Reshaping a minibinder for a bacterial YdhG-like protein

The surface our binder covers is a stretch of strands and loops, rich in tyrosines and bordered by arginines. It belongs to a bacterial YdhG-like domain-containing protein, and our 65-residue minibinder meets it mainly through helix 3. Every structure and binding outcome here is computed, not measured.

Here is the target: MADAKTKPTAASVDEYLASRATAQQLVDCHAIMAICARVTGHPPVMWGPSIVGFGSYSYRYDSGHSGTSCLTGLAVRGKELVVYLMVEDPAQMELLTRLGKHRRTAACLYLKRLADVDTAVLEQLIAASVADLQRRYPGATPA

And here is the starting binder: MIDFQDDIDYYRESIAEIAKEDPSLAEELKKKLEELLKAIKSGNSKQAYQIFKQMDMQIHSYFDQ

Folding the sequences together gives this model.
Amino acid sequence: MADAKTKPTAASVDEYLASRATAQQLVDCHAIMAICARVTGHPPVMWGPSIVGFGSYSYRYDSGHSGTSCLTGLAVRGKELVVYLMVEDPAQMELLTRLGKHRRTAACLYLKRLADVDTAVLEQLIAASVADLQRRYPGATPA
Amino acid sequence: MIDFQDDIDYYRESIAEIAKEDPSLAEELKKKLEELLKAIKSGNSKQAYQIFKQMDMQIHSYFDQ
Repeated sequence: MADAKTKPTAASVDEYLASRATAQQLVDCHAIMAICARVTGHPPVMWGPSIVGFGSYSYRYDSGHSGTSCLTGLAVRGKELVVYLMVEDPAQMELLTRLGKHRRTAACLYLKRLADVDTAVLEQLIAASVADLQRRYPGATPA
Repeated sequence: MIDFQDDIDYYRESIAEIAKEDPSLAEELKKKLEELLKAIKSGNSKQAYQIFKQMDMQIHSYFDQ
């Protein structure tokens, strides 16, 4: 239960975005935030100093460690935008093939600009990830 | 599943950098990395995802400060 840098805060989302985003990234961030808000039914909240998160759920590892996380979220990392989402099912993998220009890691989708991707596909990916987390963690805040 | 080796290499490098200034955080991240490797080996992909997410958020927040 010890990740203070990854917990919700009262810090301003607008100030965070203004301090990190270019003009183009700011437009893209607001479009992604609208998707995340629509999918989760929750407003943006800062999680730590640099993550804009939506909704929340509690988790517990097999080791007994527990904590909270946002259902989805975004960050500005230099010239890239990060979207936090899980992709595991074959249907989700198929959606990635139709998304457009991106790269990803285990927990993150990286985009240079929203114009490079199909936003309807992005919304489906975010929705699928949120739905998986809500099924896995039934105490998560529903939409 | 995704080939996690590039992610793991990035985390090891990041932990080494963090250890120069914040050994307590670096030790916490080393423990998470051990749990991550166990989750991957056991096929616990949901727990592996959660650990990846938490480590990414912690490392990003550290370097963004």

We begin with Y49->Q in helix 3, where the tyrosine rests against target L85, M86 and A107. The change leaves the binder's predicted hold tighter than at the start, so we keep it. The glutamine still touches target M86 and adds hydrogen bonds to R136 and the V87 backbone, which may suit this partly polar patch.

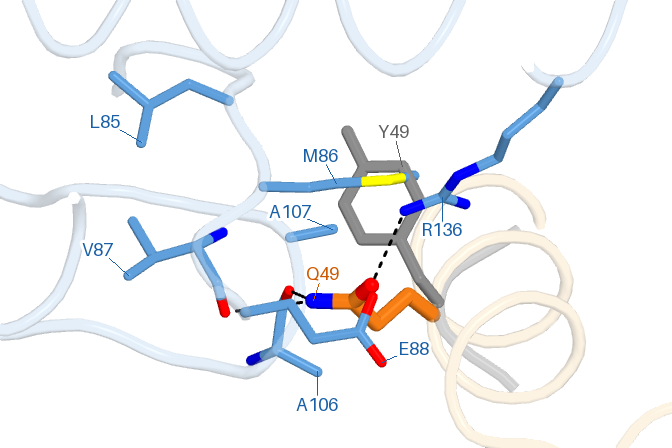
Y49->Q near target M86, V87 and R136, with the old side chain gray, the new one orange and target residues blue. Only one of the repeated predictions is pictured each time, with dashes for its possible hydrogen bonds; the text follows the consensus of the predictions, so the two can differ.

Round two, E35->D, shortens a helix 2 glutamate that hydrogen bonds to target S63 and H65. This variant and the best design so far are predicted to bind about equally, so E35 stays. Aspartate reaches only target S63, suggesting that the bond to H65 adds little.

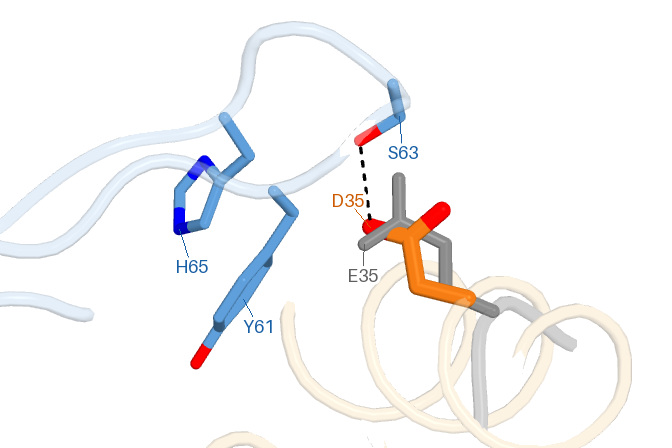
E35->D beside target Y61, S63 and H65.

Round three is D64->R, at the end of helix 3, where the aspartate forms a salt bridge with target R20 and a hydrogen bond with S50. After this change, we see a large loss in computed affinity. No reliable pose emerges, plausibly because a positive charge now stands where the target's arginine had a negative partner.

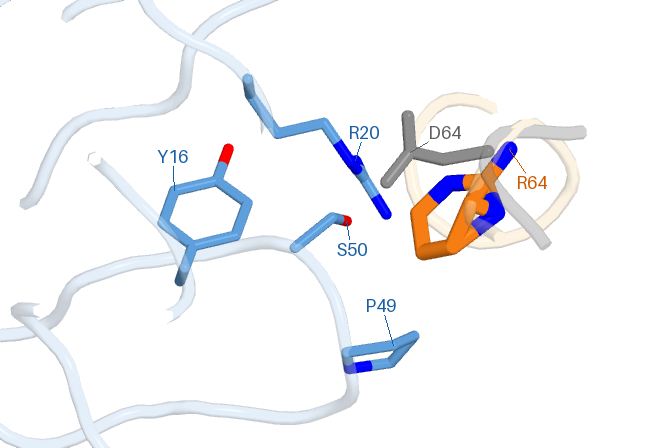
D64->R with target R20, P49 and S50.

Round four, D56->Y, replaces a helix 3 aspartate that pairs with target R77 and touches Y84 and C108. Bearing the tyrosine, the binder is predicted to bind more strongly, and we carry it forward. The ring lies against target T105 and C108, and covering that surface seems to outweigh the lost salt bridge.

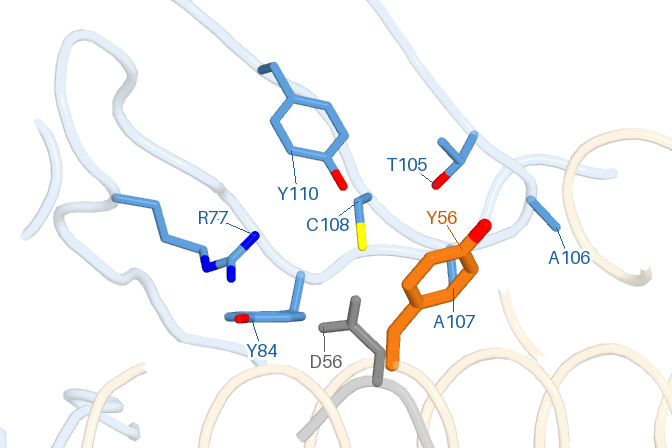
D56->Y among target R77, Y84, T105 and C108.

Round five combines Y62->R and D64->Y in helix 3. Binder Y62 only grazes target K5, while binder D64 now pairs with target R77 and bonds through its backbone to R20. With both in place, the modelled binder falls far short of the best design so far and has no dependable pose. Losing the acid is a likely cause, though we cannot separate the changes.

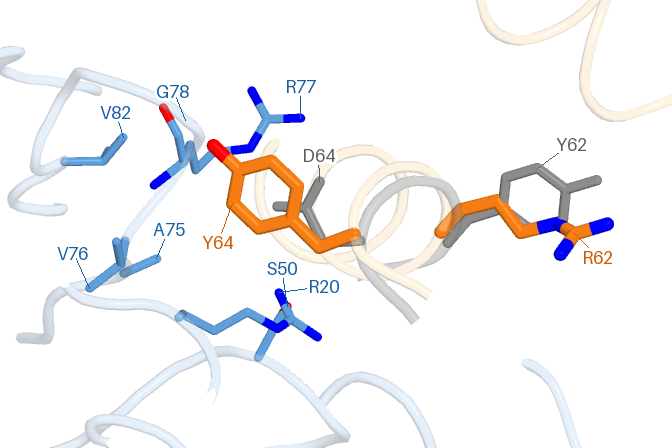
D64->Y and Y62->R laid onto the earlier pose, near target R20, S50 and R77.

Round six pairs K53->L with H60->F, also in helix 3. The lysine hydrogen bonds to target Y57 and the C70 backbone, the histidine to target R77 and Y84. Together the changes leave the predicted hold far looser, and the binder's placement is uncertain. Neither new side chain can make those bonds, so either change could be responsible.

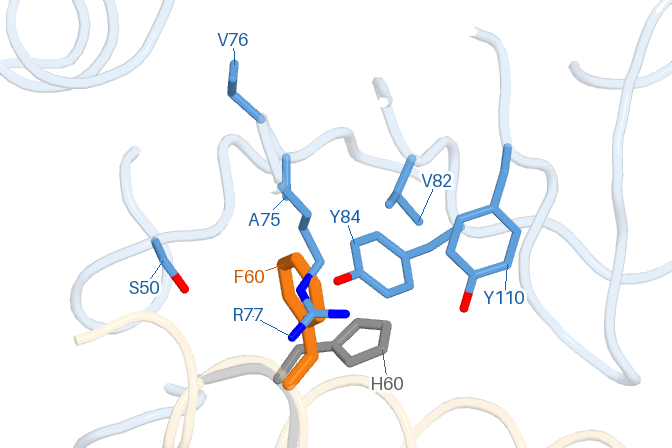
H60->F laid onto the earlier pose, near target R77 and Y84.

Round seven tries Q49->F, where the glutamine currently touches target M86 and hydrogen bonds to E88. The variant and the best design so far are expected to bind about the same, so Q49 remains. Phenylalanine sits against target M86, E88 and A106, perhaps trading hydrogen bonding for packing. The contacts don't explain why the similar tyrosine did less well than glutamine.

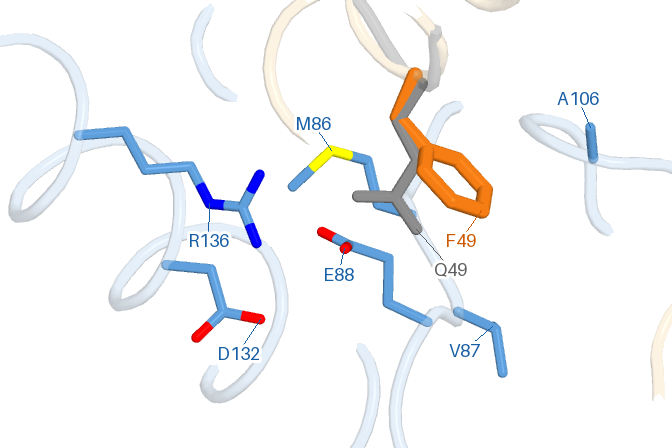
Q49->F beside target M86, E88 and A106.

Round eight, Q58->S, trims a helix 3 residue that leans on target T6. Afterward, computed affinity is about level, and we stay with Q58. Serine only brushes target A4 and T6, so this contact appears dispensable.

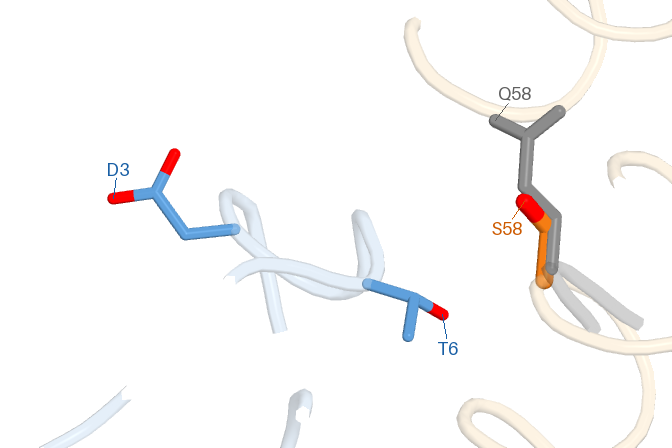
Q58->S near target D3 and T6.

Round nine joins Q47->K with D64->Y. The glutamine, early in helix 3, touches target Y61 and bonds to the D62 backbone, while the aspartate pairs with target R77. Carrying both changes, the binder is predicted to bind far less strongly, with no trustworthy pose. Removing the acid may again be the cause, but the lysine's share is unknown.

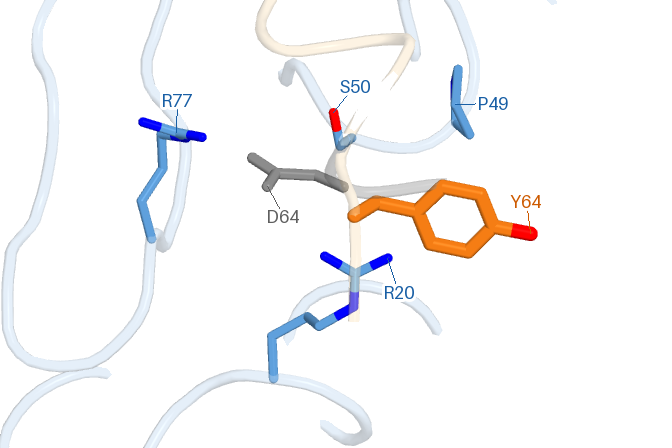
D64->Y laid onto the earlier pose, near target R20, S50 and R77.

Round ten is S61->D. This helix 3 serine nestles against target K5 and P49 and bonds to the K5 backbone. With aspartate in place, the modelled binder badly underperforms the best design so far. The new residue keeps target P49 but exchanges K5 for a hydrogen bond to S50, and binder Q49, Y56 and M57 each lose some packing. A larger, charged group here may nudge the whole helix.

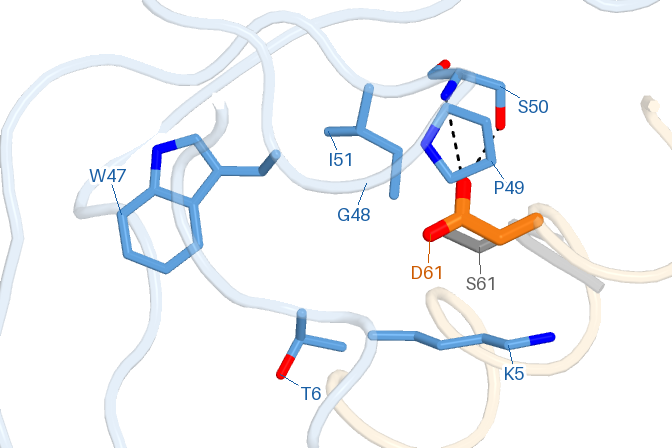
S61->D among target K5, P49 and S50.

Round eleven, M57->N, alters the middle of helix 3, where methionine lies against target T6, I51, C70 and Y84. The change leaves the predicted grip much looser, without a convincing pose. A short, polar asparagine probably cannot fill this largely hydrophobic site.

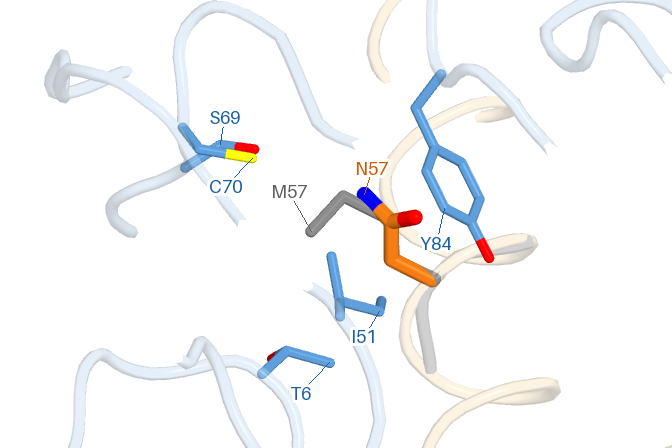
M57->N laid onto the earlier pose, near target I51, C70 and Y84.

Round twelve is F63->I, late in helix 3, where the ring hardly reaches target R77. The variant and the best design so far are predicted to bind alike, so F63 stays. Isoleucine is just as peripheral, which likely explains the indifference.

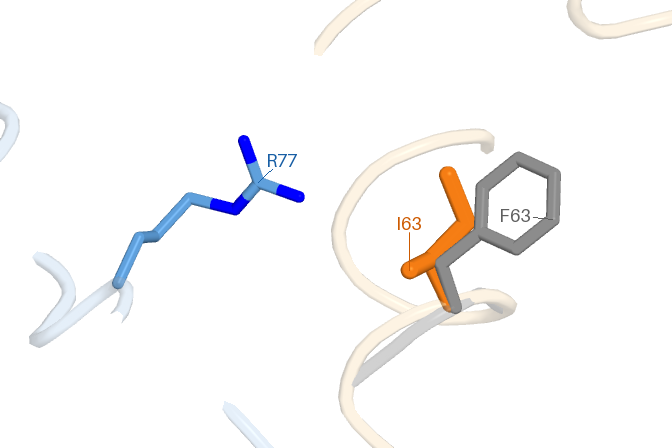
F63->I near target R77.

Round thirteen brings K32->H in helix 2 and Q54->H in helix 3. The lysine has no lasting target contact, while the glutamine touches target Y59 and bonds to S69. After these changes, the binder gains predicted affinity, and both go forward. Binder H32 packs against target Y59, Y61 and H65, hydrogen bonding to Y61 and H65. Binder H54 meets target Y57, Y59 and Y61, bonding to Y57 and Y61. Polar rings seem well suited to this aromatic patch, though we cannot credit either alone.

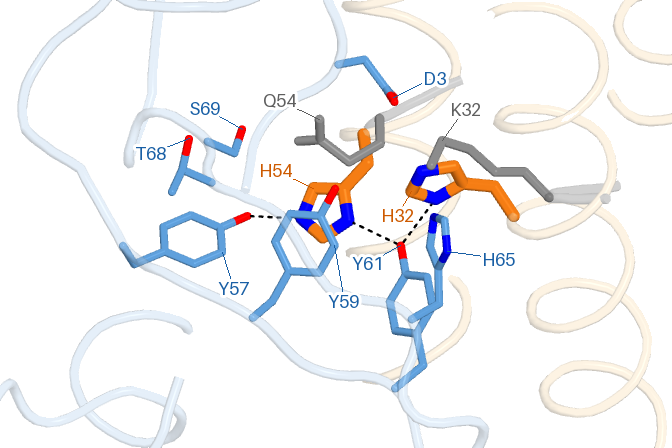
Q54->H and K32->H among target Y57, Y59, Y61 and H65.

Round fourteen, D7->E, lengthens a helix 1 aspartate that hydrogen bonds to the backbone of target A106. Bearing glutamate, the binder is expected to bind much less strongly. Yet it keeps that bond and adds packing against target T105 and A106. Binder H32 shifts its hydrogen bond from target Y61 to Y59, but the contacts don't readily explain so large a loss.

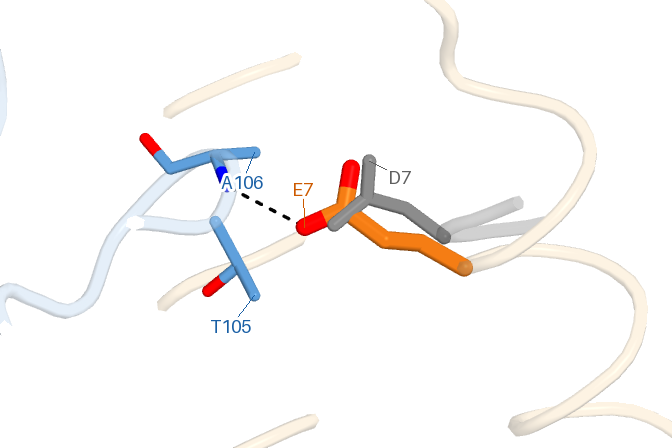
D7->E beside target T105 and A106.

Round fifteen is D64->T, replacing the aspartate that still pairs with target R77. With threonine in place, the binder is predicted to trail the best design so far by a wide margin, and no clear pose appears. Threonine is small and neutral, so the missing negative charge seems the common thread at this position.

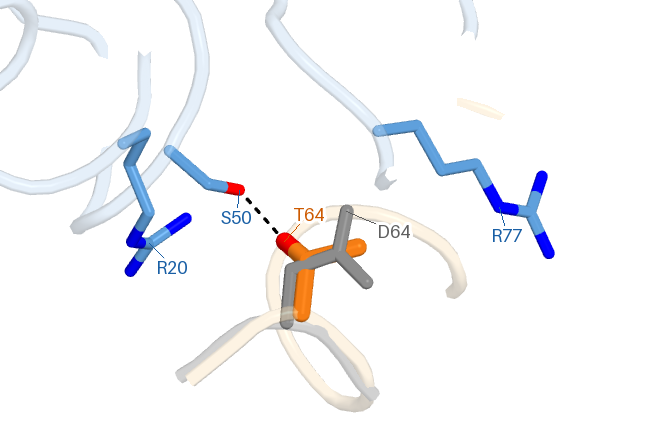
D64->T with target R20, S50 and R77.

Round sixteen, F52->Y, adds a hydroxyl to a helix 3 ring resting on target A106. It leaves the computed hold far looser. Tyrosine touches target T105, A106 and A107, but binder D7 loses its hydrogen bond and binder Y56 loses contact with target T105. The hydroxyl may crowd its neighbours out of position.

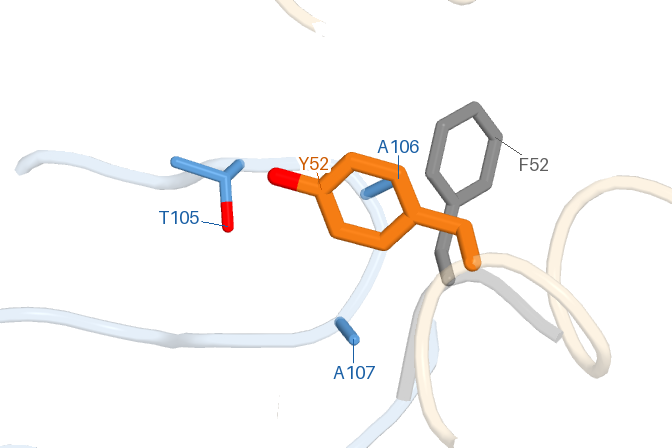
F52->Y beside target T105, A106 and A107.

Round seventeen repeats E35->D, with the glutamate now touching target Y61 and bonding to S63. The variant and the best design so far come out about equal in predicted binding, so E35 stays. Aspartate preserves both contacts, suggesting that either length serves.

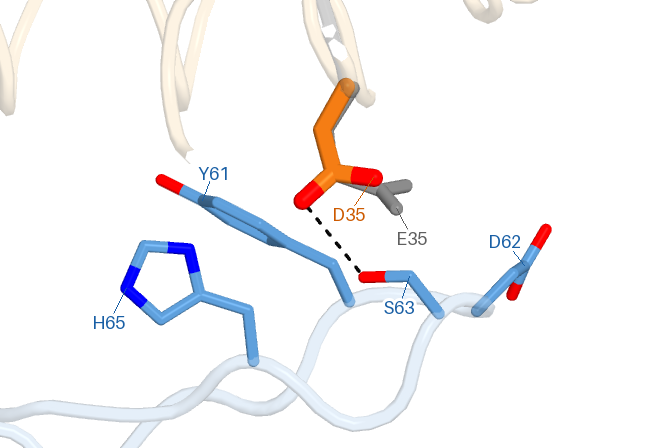
E35->D near target Y61, D62, S63 and H65.

The best design overall carries K32->H, Y49->Q, Q54->H and D56->Y. It has a confidently modelled interface and is predicted to bind far better than the starting binder.

Here is its sequence: MIDFQDDIDYYRESIAEIAKEDPSLAEELKKHLEELLKAIKSGNSKQAQQIFKHMYMQIHSYFDQ

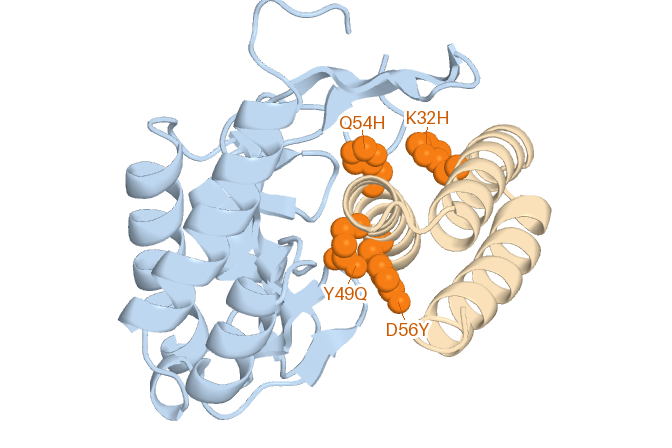
The whole final complex, with the target pale blue, the binder pale orange and the changed side chains as orange spheres.

So what does this target want? The predictions favor an interface carried by binder helix 3, with hydrophobic M57 against target I51 and Y84, acidic D64 near target R20 and R77, and aromatic Y56 over target T105 and C108. They favor binder H32 and H54 together against the target's tyrosines, glutamine or phenylalanine at 49, and keeping the hydrogen-bonding pair K53 and H60.

Binder positions 35, 58 and 63 tolerate the changes tried. The predictions argue against removing the acid at 64, putting a short polar residue at 57 or an acid at 61, and even modestly enlarging binder D7 or F52, both of which meet the target at A106.